# A minibinder against galactose isomerase

The surface of galactose isomerase covered by this binder had three parts: an exposed strand, neighbouring helices bearing charged side chains, and a loop in which basic and hydrophobic residues lay close together. The binder, a chain of 83 residues, paired its first strand with the target's strand, rested its sheet against one of the helices and set its second helix beside the loop.

Target sequence: MKIVVASDERTGLTDFVIKYLKDKGHKLTYLGDLIDKRKKWKWVDIGIEAAELVSKAKVDQGILFCWSGTGICMAANKVKGIRAASCWDSETTRLARKWDDANVLCMSLRATSEQVAKEIIDVWFLTKFDEESLDQAHKLDKMI

Starting binder sequence: GREKLIELHEYFKREIAKFLKENPNHTAKEFISFVVRLAMKTKDPAISNIALYVEEGDEDLIVTIYFRNKDGETLDITVEIPN

Predicted complex (target, then binder):
């Protein structure tokens, strides 16, 4: 898949996730601190810009990071057509995909280990949307 | 509005062309650093955001500079550079 990866801080976790996604054969687009640390990339700006790449079908999905994982998720959700989910474990991730048709994954730099991130990513790409949830999940697309 | 967007777009195109001509052996990091610095020093009240994103190709990077004005209109510049 084509995946935008964005973070307001480059860390060992973001480096691990990038490597893991490349090892899985994904084509990556980078945004934020992952490009250059000198510009103080703010989570609102990178969240909106990453979400716009997904919304405009420039990439298929987004995987975004900030400290708590919640702020960048809020920013992404301001963009029409985006269903961003802040995920902290496999079960939350599975339900975000299955019920919410989430197209942007958000994770906490603070709280997510490399092993937990791997588990979240595996479940994110494995889990299929349940078409019986279509009316509720896609109602959000009409609200913005 | 749109006039400022076009002006900024043309300005970046000229500065990028100048950089590439003057630095034929640049690294990808040098190019990205140049564009980031150019974006950081650019301040115009009509422009709400200047964004940068980098796509990995097989043997190259595709760097996009993306301009948005306050009305939500956009222009971009895409430059392919060796990785």
């Amino acid at each position: 898949m084509k995946i935008v990866v964005a973070s307001d801080e480059r860390t060992g976790l973001t480096d691990f996730v990038i490597k893991y996604l490349k090892d899985k054969g994904h084509k990556l687009t980078y945004l934020g601190d992952l490009i250059d640390k000198r510009k103080k990339w703010k989570w609102v700006d990178i969240g909106i810009e990453a979400a716009e790449l997904v919304s405009k079908a420039k990439v298929d999905q987004g995987i975004l990071f900030c400290w708590s994982g919640t702020g960048i998720c809020m920013a992404a959700n301001k963009v029409k057509g985006i269903r961003a989910a802040s995920c902290w474990d496999s079960e939350t991730t599975r339900l975000a995909r299955k019920w919410d048709d989430a197209n942007v994954l958000c994770m906490s730099l603070r709280a997510t280990s490399e092993q937990v991130a791997k588990e979240i990513i595996d479940v994110w790409f494995l889990t299929k949307f349940d078409e019986e949830s279509l009316d509720q999940a896609h109602k959000l697309d009409k609200m913005i | 509005g749109r006039e400022k967007l076009i002006e900024l777009h043309e300005y970046f195109k000229r500065e990028i062309a100048k950089f590439l001509k003057e630095n034929p052996n640049h690294t990808a990091k040098e190019f990205i650093s140049f564009v980031v610095r150019l974006a950081m020093k650019t301040k115009d009240p009509a422009i709400s955001n200047i964004a940068l994103y980098v796509e990995e190709g097989d043997e190259d990077l595709i760097v996009t500079i993306y301009f948005r004005n306050k009305d939500g209109e956009t222009l971009d510049i895409t430059v392919e550079i060796p990785n």

All structures and binding effects described here were computed, not measured. Each variant carried one swap in the binder and was compared with the baseline, meaning the best design up to that point.

## The paired strand and the second helix

With Glu55 swapped to Leu, the binder was predicted to bind the target far less readily. The glutamate, on the first strand, had rested against the target's Thr29, whereas the leucine variant could not be placed reliably on the target. So modest a contact hardly explained the loss, although a negative charge may have suited a neighbourhood that included the target's Lys27.

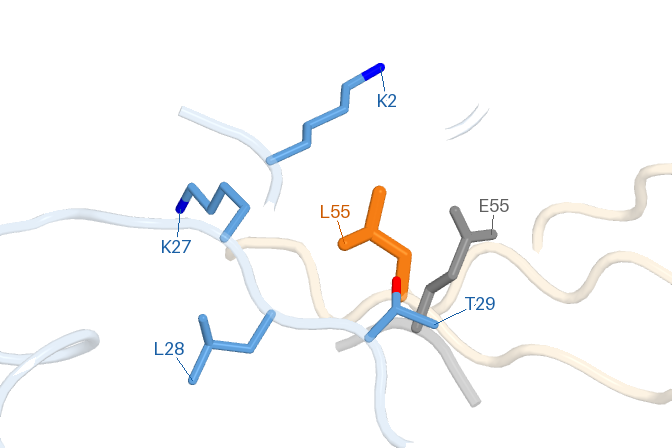
Glu55 to Leu, with the old side chain in gray, the new one in orange and the target's Lys2, Lys27, Leu28 and Thr29 in blue. Each close-up shows one of several predicted models, with close polar atoms joined by dashes; the description keeps to bonds found in a majority of the models.

Val54 to Leu retained about the predicted affinity of the baseline and was not kept. Both residues made a backbone hydrogen bond to the target's Tyr30, the kind of bond that joins strands into a sheet, and both touched its Ile35. Leucine also lay against Tyr30, but the binder's Val36 lost contact with the target's Lys39.

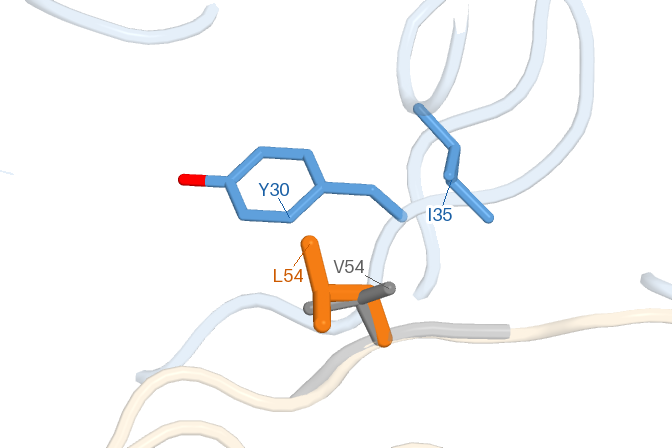
Val54 to Leu beside the target's Tyr30 and Ile35.

For Ser33 to Lys, in the second helix, computed affinity stayed roughly flat, and serine remained. Serine had formed a hydrogen bond to the target's Arg38. Lysine bonded to it through the backbone and lay alongside it, a contact that may have offset the cost of bringing two positive charges together.

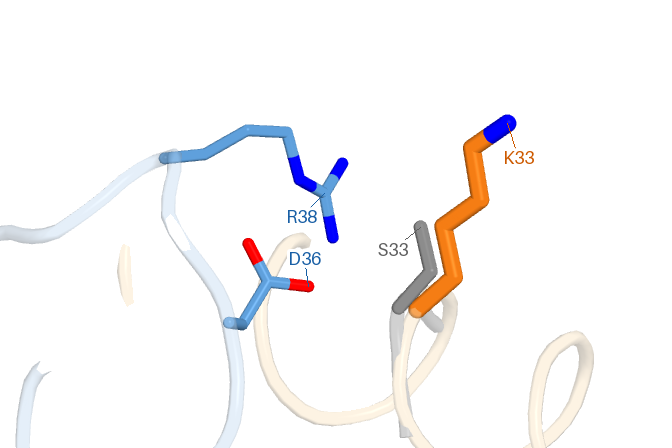
Ser33 to Lys near the target's Asp36 and Arg38.

## The face of the sheet

After the swap of Tyr53 to Asn, the binder was expected to engage the target much less readily. The tyrosine had projected from the first strand onto the target's Thr29, Leu31 and Leu53, and without it no dependable bound arrangement emerged. Asparagine was probably too small and polar to cover this largely hydrophobic patch.

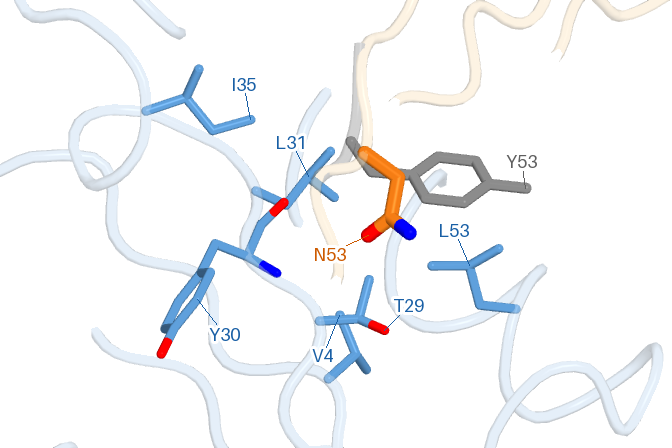
Tyr53 to Asn, laid onto the baseline's pose, among target residues including Thr29, Leu31 and Leu53.

Arg68 to Ala greatly diminished predicted affinity relative to the baseline. From the second strand, arginine had formed a salt bridge with the target's Glu52, despite lying near the target's positive Lys56. The alanine variant had no convincing position on the target, suggesting that the attraction had been worth more than the repulsion cost.

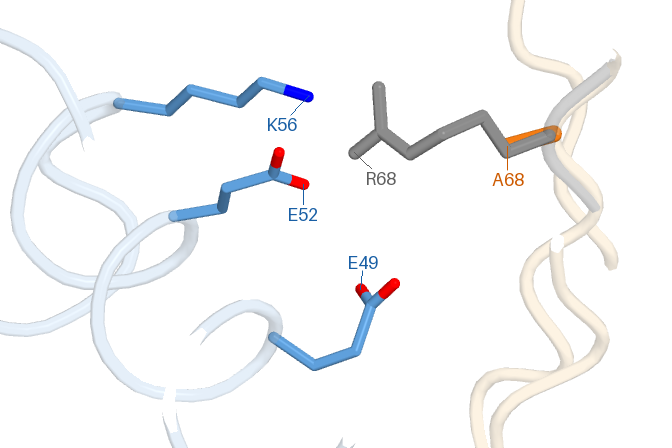
Arg68 to Ala, overlaid on the baseline's pose, with the target's Glu49, Glu52 and Lys56.

For Asn49 to Ser, modelled affinity went sharply down, leaving the starting design as the baseline. The binder's asparagine, on the first strand, had made a hydrogen bond to the target's Glu49. Serine can also donate such a bond but may have been too short to reach the target; the variant's placement was too uncertain to tell.

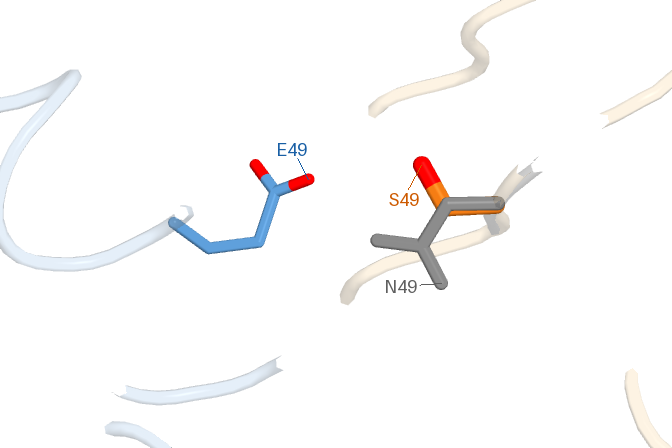
Asn49 to Ser, laid onto the baseline's pose, opposite the target's Glu49.

## Around the target's Arg38

With Ser33 swapped to Pro, the binder was predicted to bind much as before, and the swap was set aside. Proline replaced the hydrogen bond to the target's Arg38 with simple packing, while the binder's Tyr66 lost a hydrogen bond to the target's Glu52. Proline often disrupts helices, yet this position appeared to tolerate it.

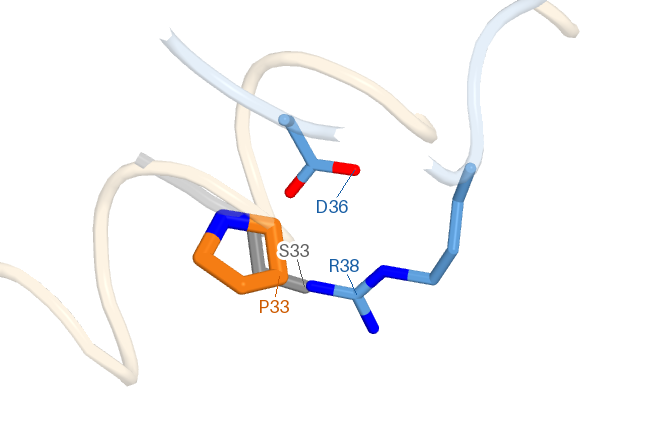
Ser33 to Pro beside the target's Asp36 and Arg38.

Arg37 to Asp improved predicted affinity over the baseline. The arginine, in the second helix, had held a positive charge close to the target's Arg38, and aspartate formed a salt bridge with that same residue. Turning repulsion into attraction was the likely source of the gain. The binder's Ser33 also acquired a backbone hydrogen bond to Arg38, although a few contacts elsewhere lapsed. This variant became the baseline.

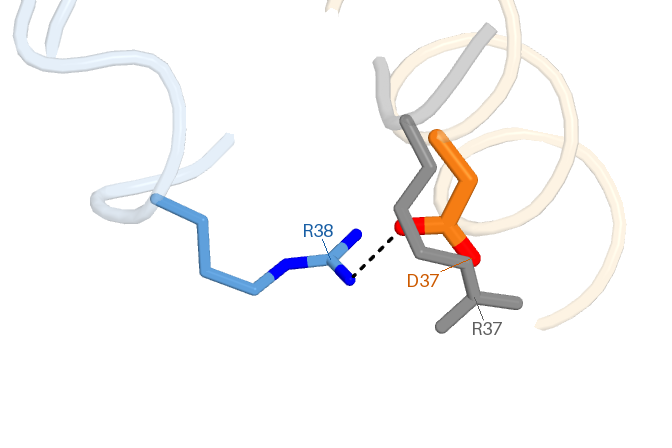
Arg37 to Asp opposite the target's Arg38.

## Along the edge of the sheet

When Val54 to Leu was made again, now alongside Asp37, computed affinity went down. As before, leucine kept the backbone bond to the target's Tyr30 and the contact with its Ile35, and added packing against Tyr30. These contacts did not explain the decline, but in neither background did the larger side chain help.

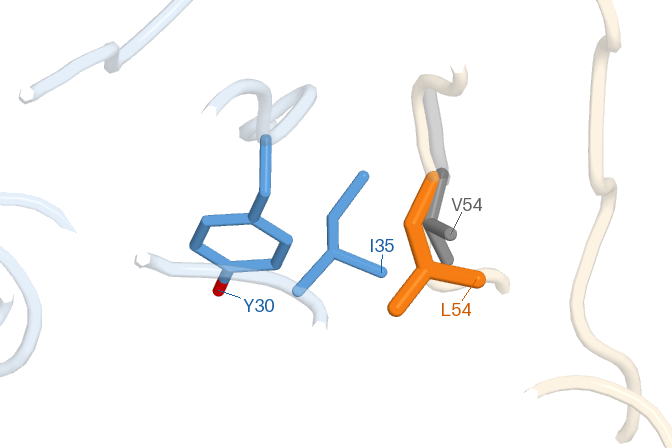
Val54 to Leu with the target's Tyr30 and Ile35.

Carrying Tyr53 to Ile, the binder was predicted to bind less readily. Isoleucine still reached the target's Leu31 and Leu53 but missed its Thr29. The binder's Ala51 also parted from the target's Glu49, and its Tyr66 lost a hydrogen bond to the target's Lys56. Hydrophobic character alone seemed insufficient, perhaps because a branched side chain covered less of the patch than a ring.

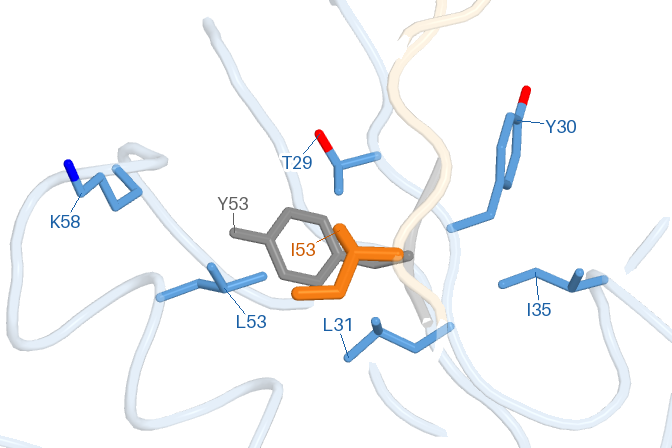
Tyr53 to Ile among target residues including Thr29, Leu31 and Leu53.

Glu56 to Trp left predicted affinity far below that of the baseline. This first-strand glutamate had engaged three target residues, through a salt bridge to Lys22, a backbone hydrogen bond to Leu28, and both a hydrogen bond and packing with Tyr30. Tryptophan yielded no trustworthy model of the complex, plausibly because it removed the charge and added bulk at a closely fitted site.

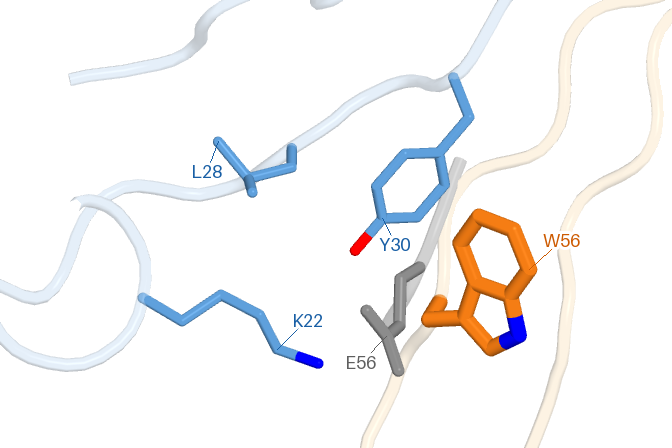
Glu56 to Trp, overlaid on the baseline's pose, with the target's Lys22, Leu28 and Tyr30.

For Glu55 to Asn, modelled affinity fell, so the baseline again stood. Here the glutamate only grazed the target's Leu28 and Thr29, whereas asparagine lay against Thr29 and formed a hydrogen bond with it. Meanwhile the binder's Tyr66 lost its bond to the target's Lys56. Since both leucine and asparagine removed a negative charge, that charge may have mattered more than direct contact.

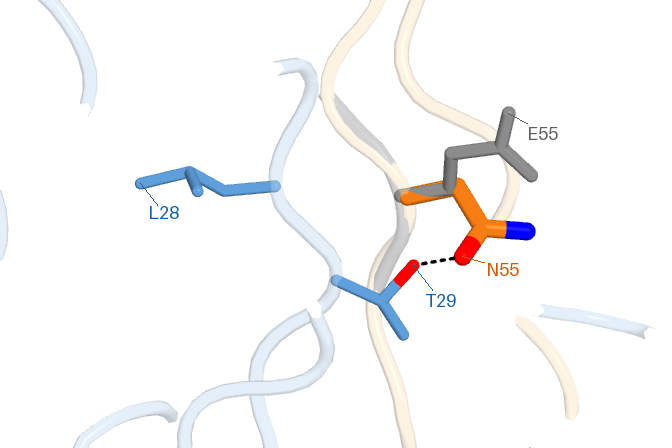
Glu55 to Asn beside the target's Leu28 and Thr29.

## From the target's loop to its strand

With Ala39 swapped to Met, the binder was predicted to bind the target more readily, and the swap was carried forward. Alanine, in the second helix, had made no lasting contact. Methionine reached the target's Lys39 and Trp41, probably because its long, flexible side chain could settle against the lysine's hydrocarbon stem and the indole ring. Among other shifts, the binder's Leu52 gained contact with the target's Ile35, while its Tyr66 and Arg68 lost contacts with the target's Glu49.

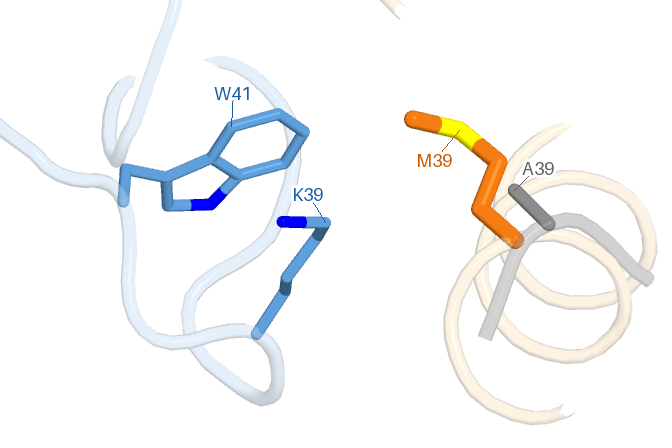
Ala39 to Met near the target's Lys39 and Trp41.

Glu56 to Phe greatly diminished computed affinity against this new baseline. The glutamate had still held the target's Lys22, Leu28 and Tyr30, and the variant could not be positioned with any certainty. A phenyl ring offers neither a charge nor an ordinary hydrogen bond, so this result, like that for tryptophan, pointed to a need for the carboxylate.

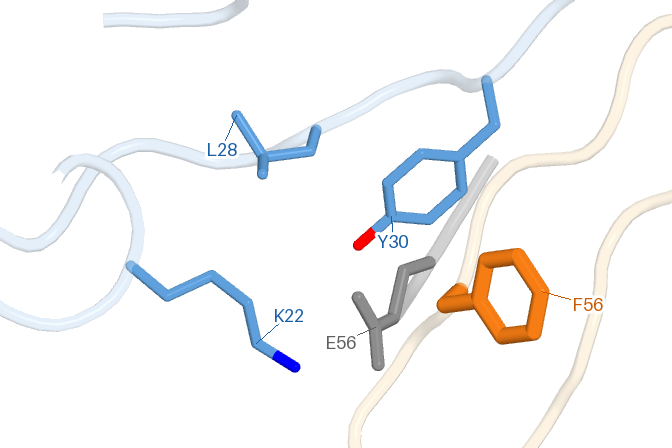
Glu56 to Phe, laid onto the baseline's pose, with the target's Lys22, Leu28 and Tyr30.

For Ala51 to Gly, predicted affinity went up, and the variant became the baseline. Alanine, on the first strand, had touched the target's Glu49, whereas glycine made no persistent contact. The binder's Tyr66 now rested against Glu49, and its Asn49 gave up a hydrogen bond to that residue and met the target's Asp45 instead. Removing the methyl group may have let the neighbours settle more closely, even though glycine usually destabilises a strand.

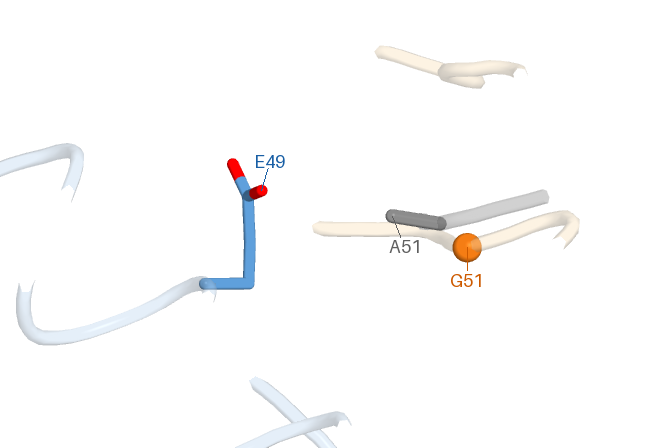
Ala51 to Gly opposite the target's Glu49.

After Tyr53 to Phe, the binder was expected to bind about as readily as before, and tyrosine stayed. Phenylalanine covered the target's Thr29, Leu31 and Leu53 but no longer touched its Glu49, which regained a hydrogen bond from the binder's Asn49. Taken with the asparagine and isoleucine variants, this suggested that the ring mattered and the hydroxyl was dispensable.

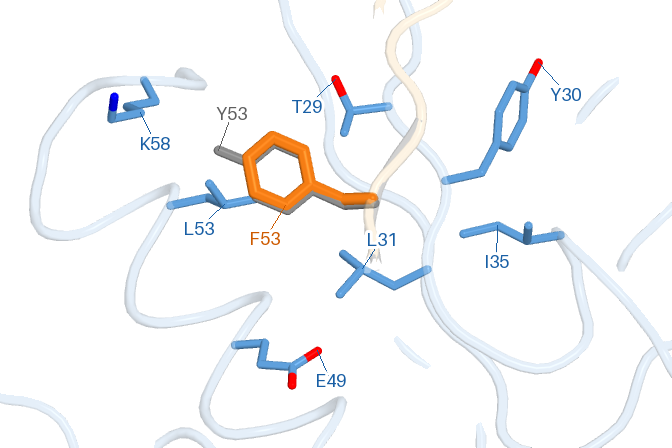
Tyr53 to Phe among target residues including Thr29, Leu31, Glu49 and Leu53.

Met39 to Tyr lowered predicted affinity steeply from the baseline. Tyrosine lost the methionine's contacts with the target's Lys39 and Trp41 and found no stable substitute, although the binder's Ser33 gained a hydrogen bond to the target's Arg38. The rigid ring presumably could not follow the path of the flexible chain, so size alone was not enough.

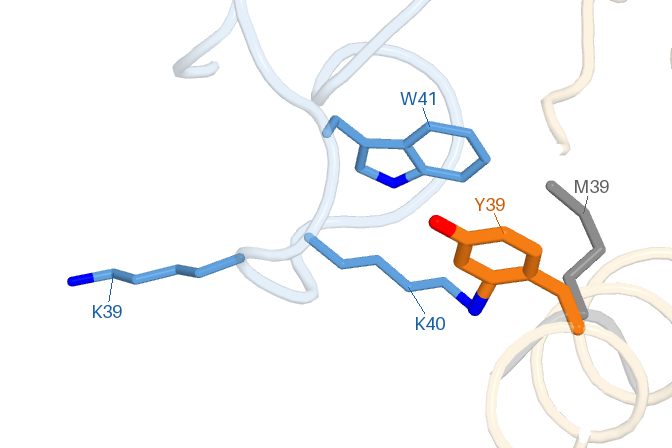
Met39 to Tyr near the target's Lys39, Lys40 and Trp41.

For Asp58 to Glu, in a binder loop, computed affinity was essentially flat, and aspartate was retained. Aspartate had formed a salt bridge with the target's Lys27, whereas the longer glutamate held no consistent contact. That bridge probably contributed little, as is common for ion pairs exposed to water.

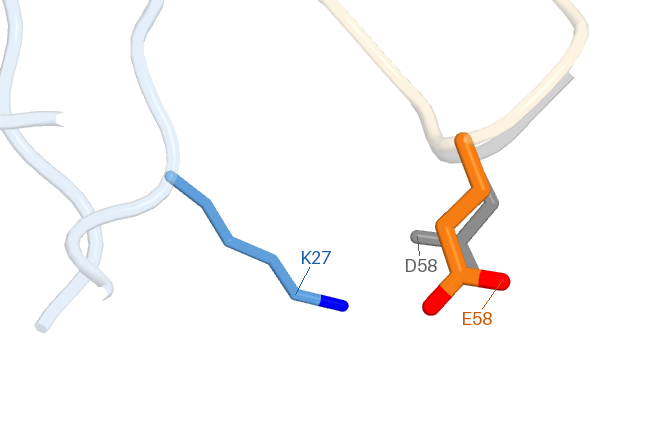
Asp58 to Glu beside the target's Lys27.

## The interface as a whole

The best design of the series combined Arg37 to Asp, Ala39 to Met and Ala51 to Gly. It ranked far above the starting design in predicted binding, and its interface was modelled with confidence.

Final binder sequence: GREKLIELHEYFKREIAKFLKENPNHTAKEFISFVVDLMMKTKDPAISNIGLYVEEGDEDLIVTIYFRNKDGETLDITVEIPN

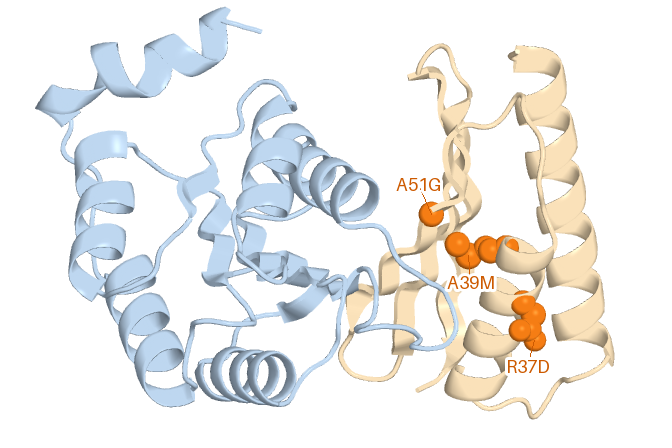
The final complex, with the target in pale blue, the binder in pale orange and the side chains that differ from the start as orange spheres.

Along the target's strand, the predictions favored backbone pairing through binder positions 54 and 56, with a compact valine at 54 and a glutamate at 56 to meet the target's Lys22 and Tyr30. They also favored glutamate at 55 and an aromatic ring, tyrosine or phenylalanine, at 53. Facing the target's acidic helix, the preferred binder residues were arginine at 68, asparagine over serine at 49 and glycine over alanine at 51. At the target's loop, they were aspartate at 37, to pair with Arg38, and a flexible, hydrophobic methionine at 39, to reach Lys39 and Trp41. Binder positions 33 and 58 tolerated the swaps tried.

The predictions disfavored a positive charge at binder position 37, aromatic side chains at 39 or 56, loss of the ring at 53, and removal of the charges at 55 or 68. Added contact was not in itself a benefit: the better-ranked side chains appeared to be those whose charge, shape and flexibility matched the surface opposite them.